# Shaping a nanobody against a RelE/ParE family toxin

The surface this nanobody comes to cover is made of strand, helix and a little connecting loop, with hydrocarbon side chains lying among charged ones. It belongs to a bacterial RelE/ParE family toxin from a type II toxin-antitoxin system.

Target sequence: MPYEIVLTVEAIGDLRNLRADLRSKARSAIETYLRYEPMKVSKSRIKRLRGLLHPEYRLRVDELRVFYDIRENTVEVLAIVPKSEAEDWLEQNGEADEGSNSERSSE

Starting nanobody: EVQLVESGGGLVQPGRSLTLSCAASGFPFSLYTFGWYRQAPGKQRELVAAIEGGFKFYADSVKGRFTISRDNAKNSIYLQMNSLRPEDTALYYCAAFTFQLRKATYWGQGTQVTVSS

Co-folded model of the target and the binder:
Amino acid sequence: MPYEIVLTVEAIGDLRNLRADLRSKARSAIETYLRYEPMKVSKSRIKRLRGLLHPEYRLRVDELRVFYDIRENTVEVLAIVPKSEAEDWLEQNGEADEGSNSERSSE
Amino acid sequence: EVQLVESGGGLVQPGRSLTLSCAASGFPFSLYTFGWYRQAPGKQRELVAAIEGGFKFYADSVKGRFTISRDNAKNSIYLQMNSLRPEDTALYYCAAFTFQLRKATYWGQGTQVTVSS
């Protein structure tokens, strides 16, 4: 069963800002890898981002990284960024799954 | 001659549904990206939904309620609008984009959707 692929406002902007060849590669890879098996982890393509509530997954497309979440039968693409910006993007936009609270003994 | 013709607008009660259609002619339908925009009186035109190579976009205000689709055989684009609210009241436009997705190349004349009791 194919997933519906939906882009956020940010992701559409990212896609539109790519050079035509990179935009074509990104579109093709998203269709190829996320339409039917967006949770199929692999060494070269899809990685589950452990420790984050958002984004849940990352797709690699050459020098691009596609961050996305899966909700029911929908893949929501959150961003399409260069590899060089990926860690900064995650730091600014990622939401950690569990707290790294300092230990406090208050109730 | 390039034409985009919207239809399906009307007056409906809150909570009801409408399907808008956009018939395209006069250009290679498969080479374009399509979107639905809306404009309420006194406001700027805003992108509501878009469909690009099988990928979809929805404005936050309509996520989960609206669905965009296309039928290449009929050269048509659709907007299924469910759970309509008074704030969805607007003139709805179909637009076509080339691969330069920042600027619409062609616009329809619009179809009015009014959500009121």

Residues are numbered sequentially along each chain. Every structure here is modelled, and every verdict on binding comes from computation rather than experiment. Each step mutates the best design so far, called the parent, and is compared with it. The starting design has no reliably predicted position on the target.

## 1. F55E

What happens when a CDR2 phenylalanine becomes glutamate? F55E is predicted to be damaging. It trades a hydrophobic ring for a negative charge, but neither version settles convincingly on the toxin, so contacts cannot explain the result.

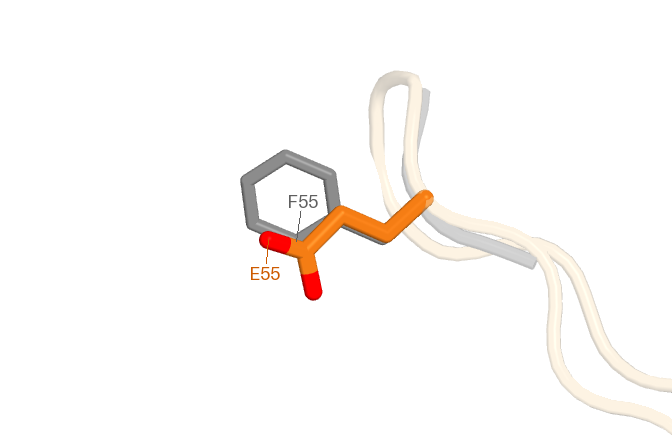
F55E, with the old binder laid onto the new pose, the old side chain gray and the new one orange; target residues, blue in close-ups, are too distant to appear here. Only one of the repeated predictions is pictured each time, with dashes for its possible hydrogen bonds; some don't hold up in repeat predictions, and the text doesn't count them.

## 2. E52Q

What about removing a charge from CDR2? With E52Q, predicted affinity falls. Glutamine keeps roughly the shape of glutamate and remains polar. The binder's placement is still uncertain, so we learn only that neutralizing this position is not enough.

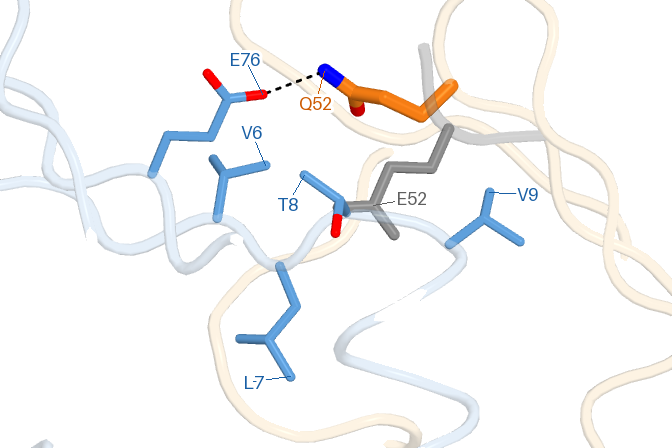
E52Q, with the old binder laid onto the new pose, beside target V6, L7, T8, V9 and E76.

## 3. E52D

Suppose the charge stays and the side chain shortens: how does E52D fare? It is expected to hurt. Aspartate holds the acid closer to the backbone, but there are no trustworthy contacts to interpret before or after.

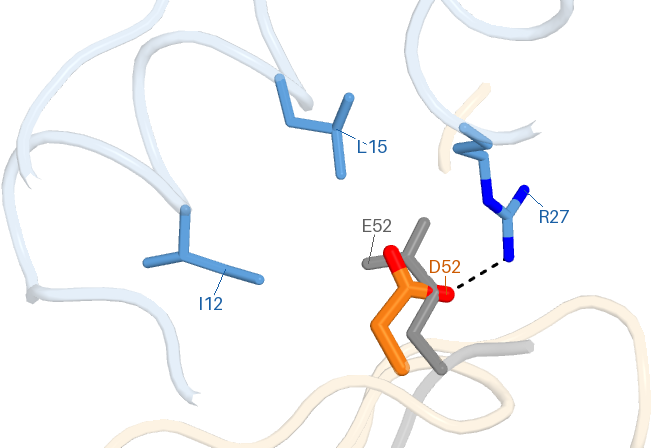
E52D with target I12, L15 and R27.

## 4. F55N

Does a small, neutral amide suit binder position 55? Predicted binding is weaker with F55N. Both polar replacements have now lost to phenylalanine, which suggests that the ring is useful, although no dependable pose shows why.

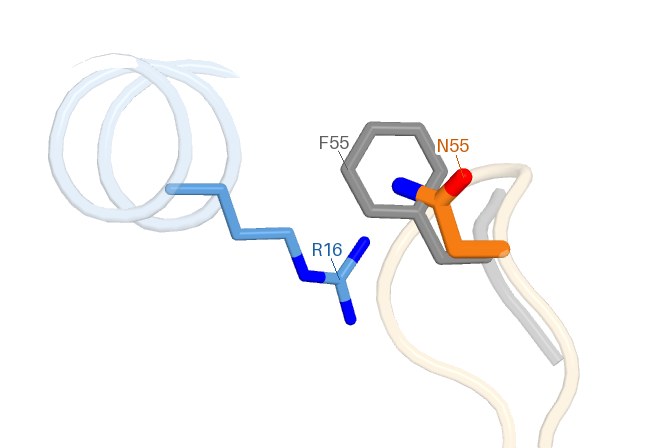
F55N, with the old binder laid onto the new pose, near target R16.

## 5. K56R

Can one positive residue stand in for another in CDR2? K56R lowers predicted affinity. Arginine spreads its charge over a broader, flatter group than lysine does, but with both placements unresolved, the cause remains open.

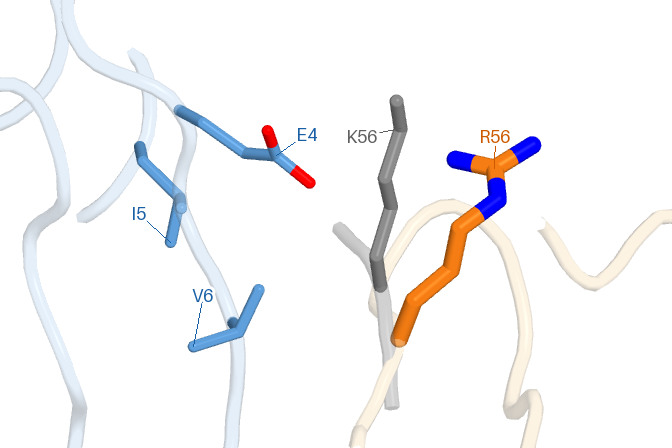
K56R alongside target E4, I5 and V6.

## 6. F57W

What does a larger ring do one position along? F57W is predicted to be damaging. Tryptophan offers more surface to bury and also needs more room. Neither design docks clearly enough to show whether that matters.

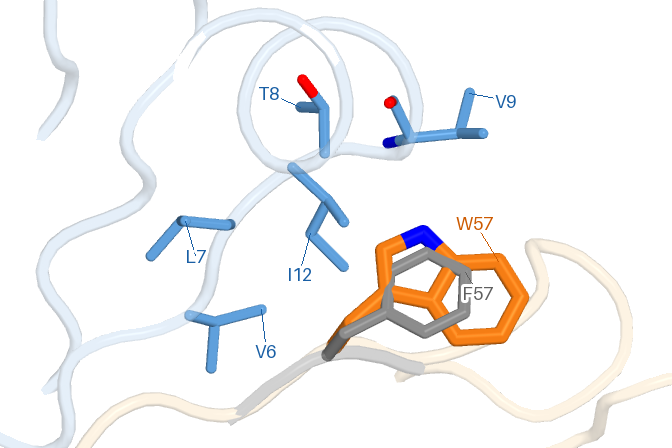
F57W with target V6, L7, T8, V9 and I12.

## 7. K56F

How does the binder respond when its lysine at 56 becomes aromatic? Predicted binding weakens with K56F. The mutation removes a charge and adds hydrophobic bulk, again without a reliable interface to inspect. The starting design is still the parent.

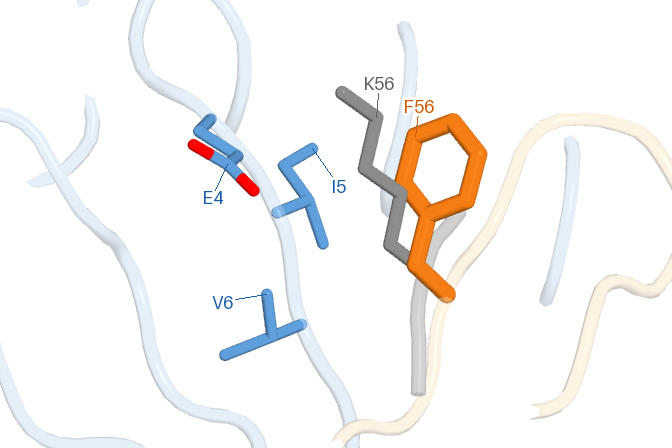
K56F beside target E4, I5 and V6.

## 8. E52L

What if the glutamate at binder position 52 gives way to a hydrocarbon? E52L is predicted to be advantageous, and this design becomes the parent. The nanobody now takes a well-defined position, with its L52 resting against target I12.

Leucine can cover an isoleucine without burying a polar group, a cost that glutamate, aspartate and glutamine would all be likely to pay. That plausibly explains why leucine helps where simply removing the charge does not.

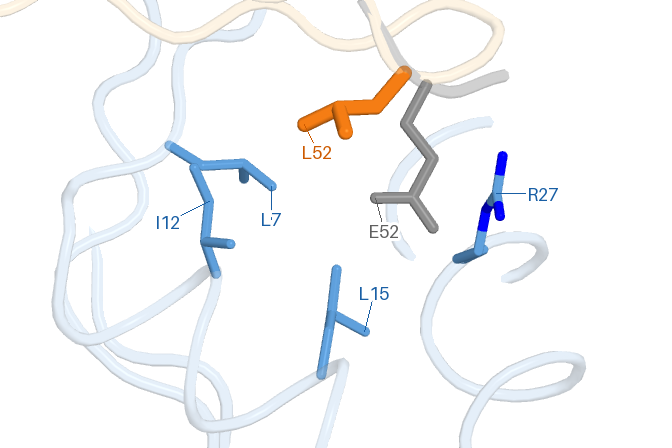
E52L with target L7, I12, L15 and R27.

## 9. F55L

Does leucine suit position 55 as well? Predicted affinity falls with F55L. In the parent, binder F55 nestles among target I5, L7, R27 and I30, where the hydrocarbon stem of the arginine can add to a greasy patch. After the mutation, the pose becomes uncertain. Hydrophobicity alone seems insufficient, and the ring's size and flat shape probably matter.

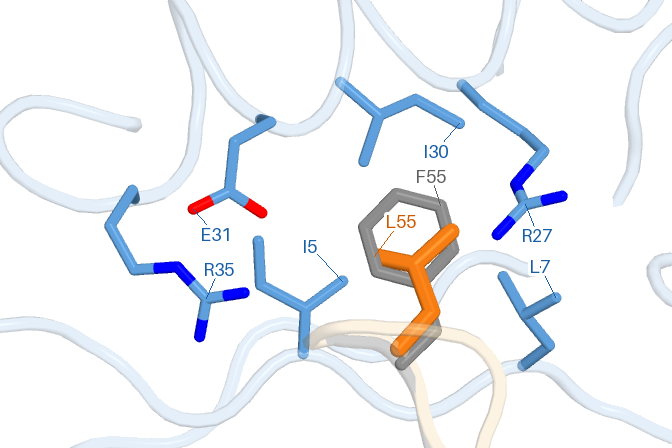
F55L among target I5, L7, R27, I30, E31 and R35.

## 10. F57W

How does F57W fare with L52 in place? It is again expected to hurt. Binder F57 lies against target T8, V9 and I12, whereas the tryptophan variant has no dependable placement. The larger ring may crowd this area, where binder L52 also meets target I12.

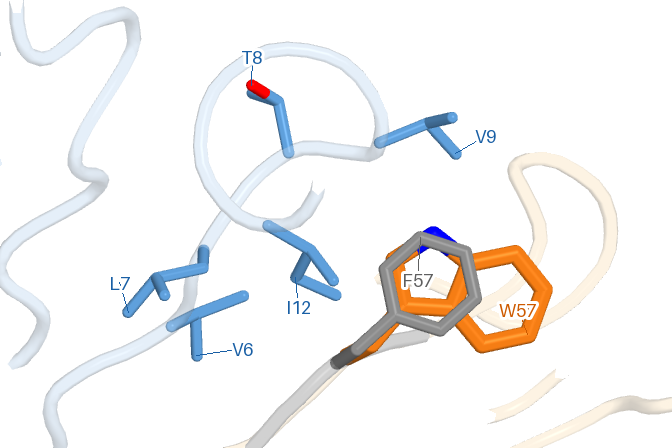
F57W near target V6, L7, T8, V9 and I12.

## 11. F55R

Can a long, positive side chain serve at position 55? Predicted binding is far weaker with F55R, and the defined pose disappears. Arginine would bring a charge among target I5, L7 and I30, close to the like charge of target R27. Both burial and repulsion could contribute.

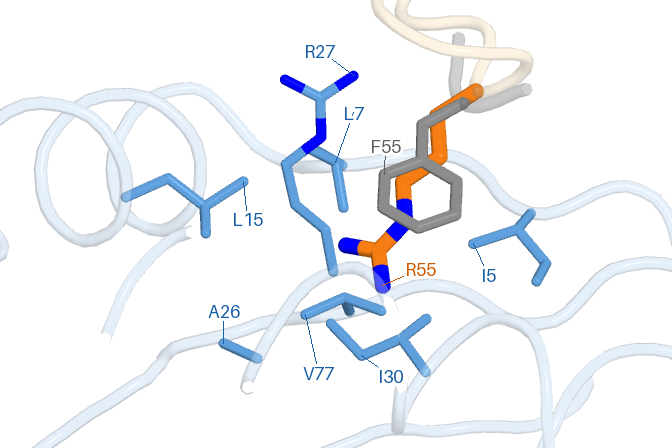
F55R, laid onto the earlier design's pose, with target residues including I5, L7, R27 and I30.

## 12. Q100W

What does added bulk do in CDR3? Q100W is predicted to be severely damaging. Binder Q100 only grazes target R16 and R23, yet with tryptophan the nanobody can no longer be placed with confidence. Those light contacts do not explain so large a loss; the ring may crowd the target or reshape the loop.

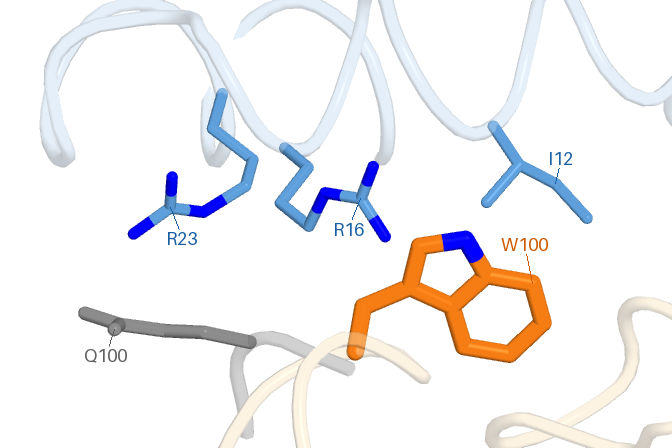
Q100W, laid onto the earlier design's pose, with target I12, R16 and R23.

## 13. T33D

What follows from placing an acid in CDR1? With T33D, predicted affinity rises sharply, and the parent now carries T33D+E52L.

Neither threonine nor aspartate keeps a lasting contact with the toxin, and binder R102 stops resting on target R16, so the contacts offer no clear explanation. One possibility is electrostatic attraction, which acts without touching: a negative charge may suit a surface bearing target R16, R23 and R27.

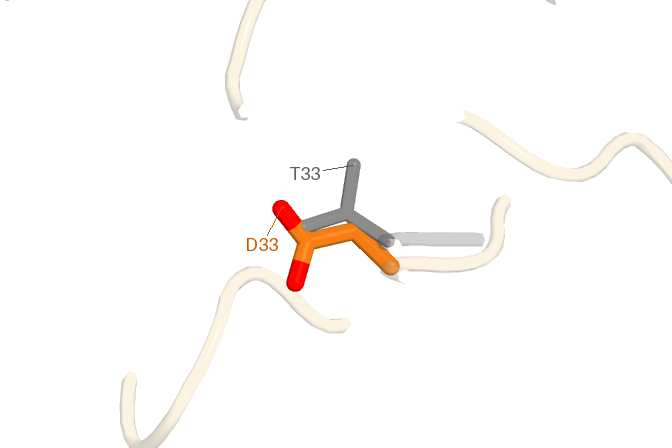
T33D, with no target residue near enough to be drawn.

## 14. K56I

Would a branched hydrocarbon suit position 56? K56I is expected to hurt badly. Binder K56 lies along target E4 and forms a salt bridge with it, while its backbone hydrogen-bonds to the backbone of target I5 and L7, as in paired strands.

Isoleucine keeps those backbone bonds and still touches E4, but loses the salt bridge. Elsewhere, binder Y58 leaves target V6, and the backbone of binder L101 loses its hydrogen bond to target R16. The charge pair may help align the wider interface. Since arginine also fared worse in the starting design, lysine's shape may matter too.

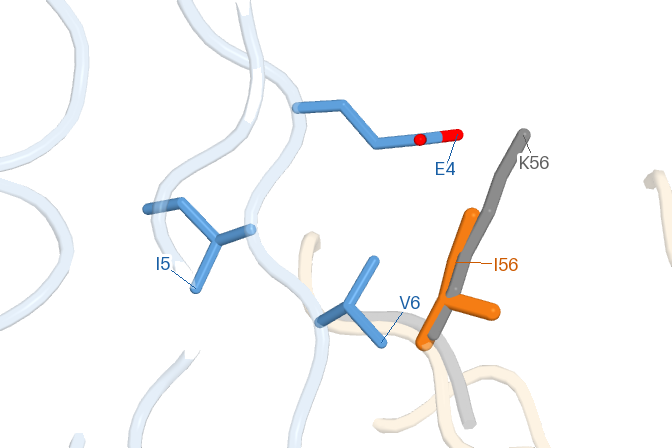
K56I with target E4, I5 and V6.

## 15. F55Y

What difference does one hydroxyl make? F55Y makes predicted binding much weaker. The parent's fit against target I5, L7, R27 and I30 gives way to an uncertain placement. The patch may offer the hydroxyl neither room nor a hydrogen-bond partner, consistent with phenylalanine beating the smaller, polar and charged alternatives.

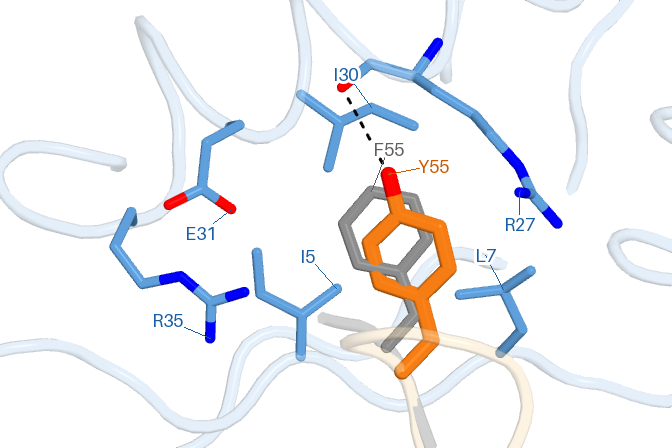
F55Y among target I5, L7, R27, I30, E31 and R35.

## 16. G54A

And what does one methyl do in CDR2? Predicted affinity falls steeply with G54A. The backbone of binder G54 hydrogen-bonds to target R35; alanine loses that bond and leans on target E31 instead. Glycine can adopt backbone angles that are costly for other residues, so the methyl may disturb the loop shape that supports the bond.

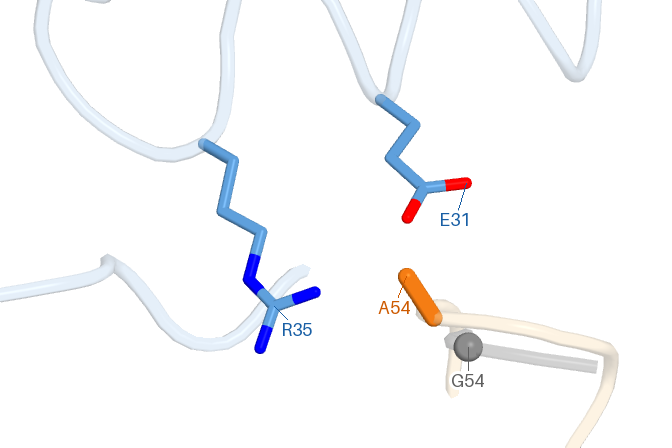
G54A beside target E31 and R35.

## 17. L52Y

How does an aromatic residue compare with leucine at position 52? L52Y is predicted to be damaging. The side chain's contact shifts from target I12 to L15, while binder R102 comes to lie against target R16 and hydrogen-bonds to its backbone. These additions apparently do not repay the loss of leucine's compact fit against I12.

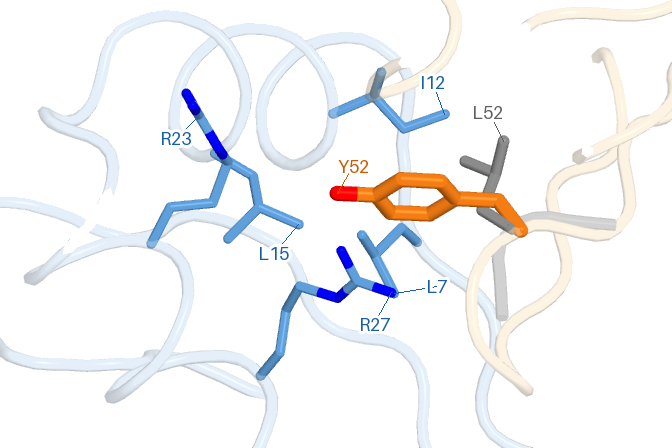
L52Y with target L7, I12, L15, R23 and R27.

## 18. R102S

What happens when a CDR3 arginine shrinks to serine? Predicted binding is stronger with R102S, and the parent becomes T33D+E52L+R102S.

Neither residue holds a persistent contact with the target, so any explanation is indirect. Removing a positive charge may ease repulsion from the toxin's arginines. That would agree with T33D, which also makes the binder more negative.

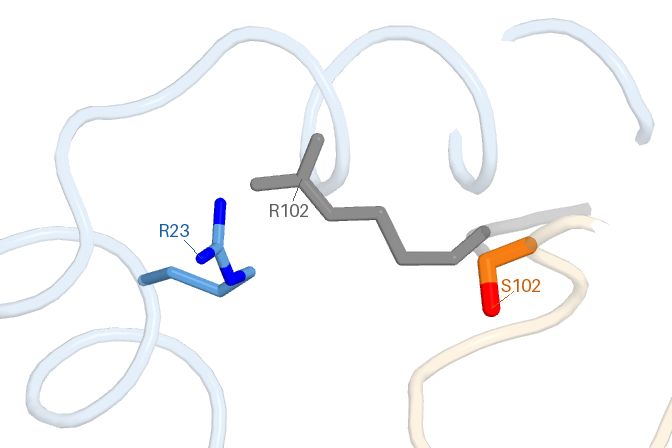
R102S near target R23.

## 19. F99P

Does proline have a place in CDR3? F99P is expected to hurt, and the parent stays. Binder F99 rests against target R23, a pairing that can favor a ring beside a positive charge. Proline loses this contact and also restricts the backbone. Binder D33 gains a salt bridge to target R27 and binder F55 reaches target E31, but these gains appear too small to compensate.

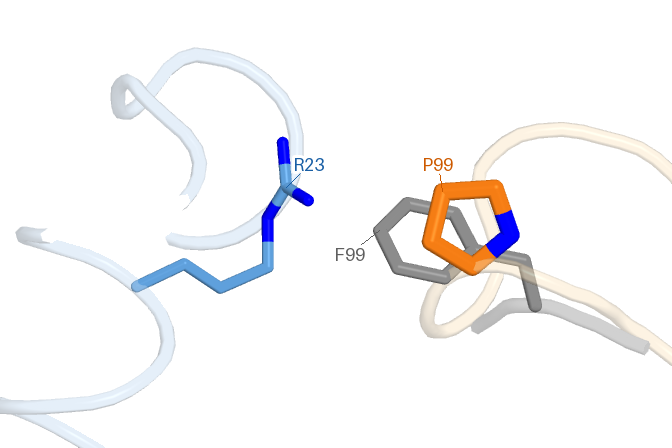
F99P near target R23.

## The resulting design

The best design is T33D+E52L+R102S, with a confidently modelled interface and far stronger predicted binding than the start.

Its sequence: EVQLVESGGGLVQPGRSLTLSCAASGFPFSLYDFGWYRQAPGKQRELVAAILGGFKFYADSVKGRFTISRDNAKNSIYLQMNSLRPEDTALYYCAAFTFQLSKATYWGQGTQVTVSS

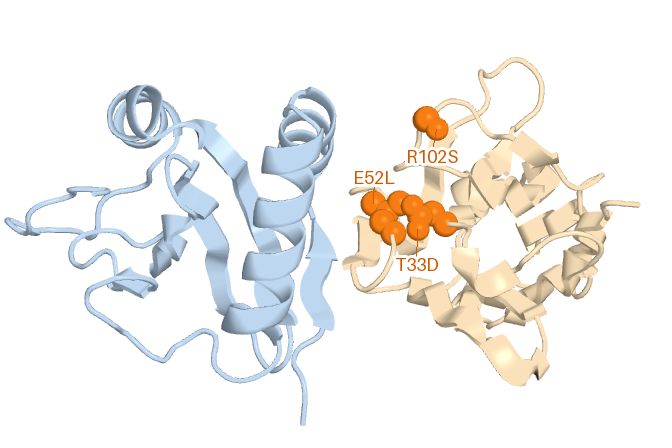
The whole final complex, with the target pale blue, the binder pale orange and the side chains that differ from the start as orange spheres.

## What does this target want from a binder?

The predictions favor an interface carried by CDR2. They prefer leucine at binder position 52 against target I12, glycine at 54 for its backbone bond to target R35, and phenylalanine at 55 among target I5, L7, R27 and I30. Lysine at 56 combines a salt bridge to target E4 with backbone pairing, and phenylalanine at 57 covers target T8, V9 and I12.

Around this core, the model has the backbone of binder L52 bonding to target R27, binder Y58 on target V6, and framework K63 in a salt bridge with target E76. In CDR3, F99 meets target R23, while L101 touches target I12 and bonds through its backbone to target R16. Away from direct contact, an acid at binder position 33 and a small neutral residue at 102 are favored, perhaps because they suit an arginine-rich surface.

The predictions argue against polar groups at binder positions 52 and 55, extra bulk at 54, 57 and 100, replacing the lysine at 56, and proline at 99. Even near matches, such as leucine or tyrosine for F55, are expected to hurt.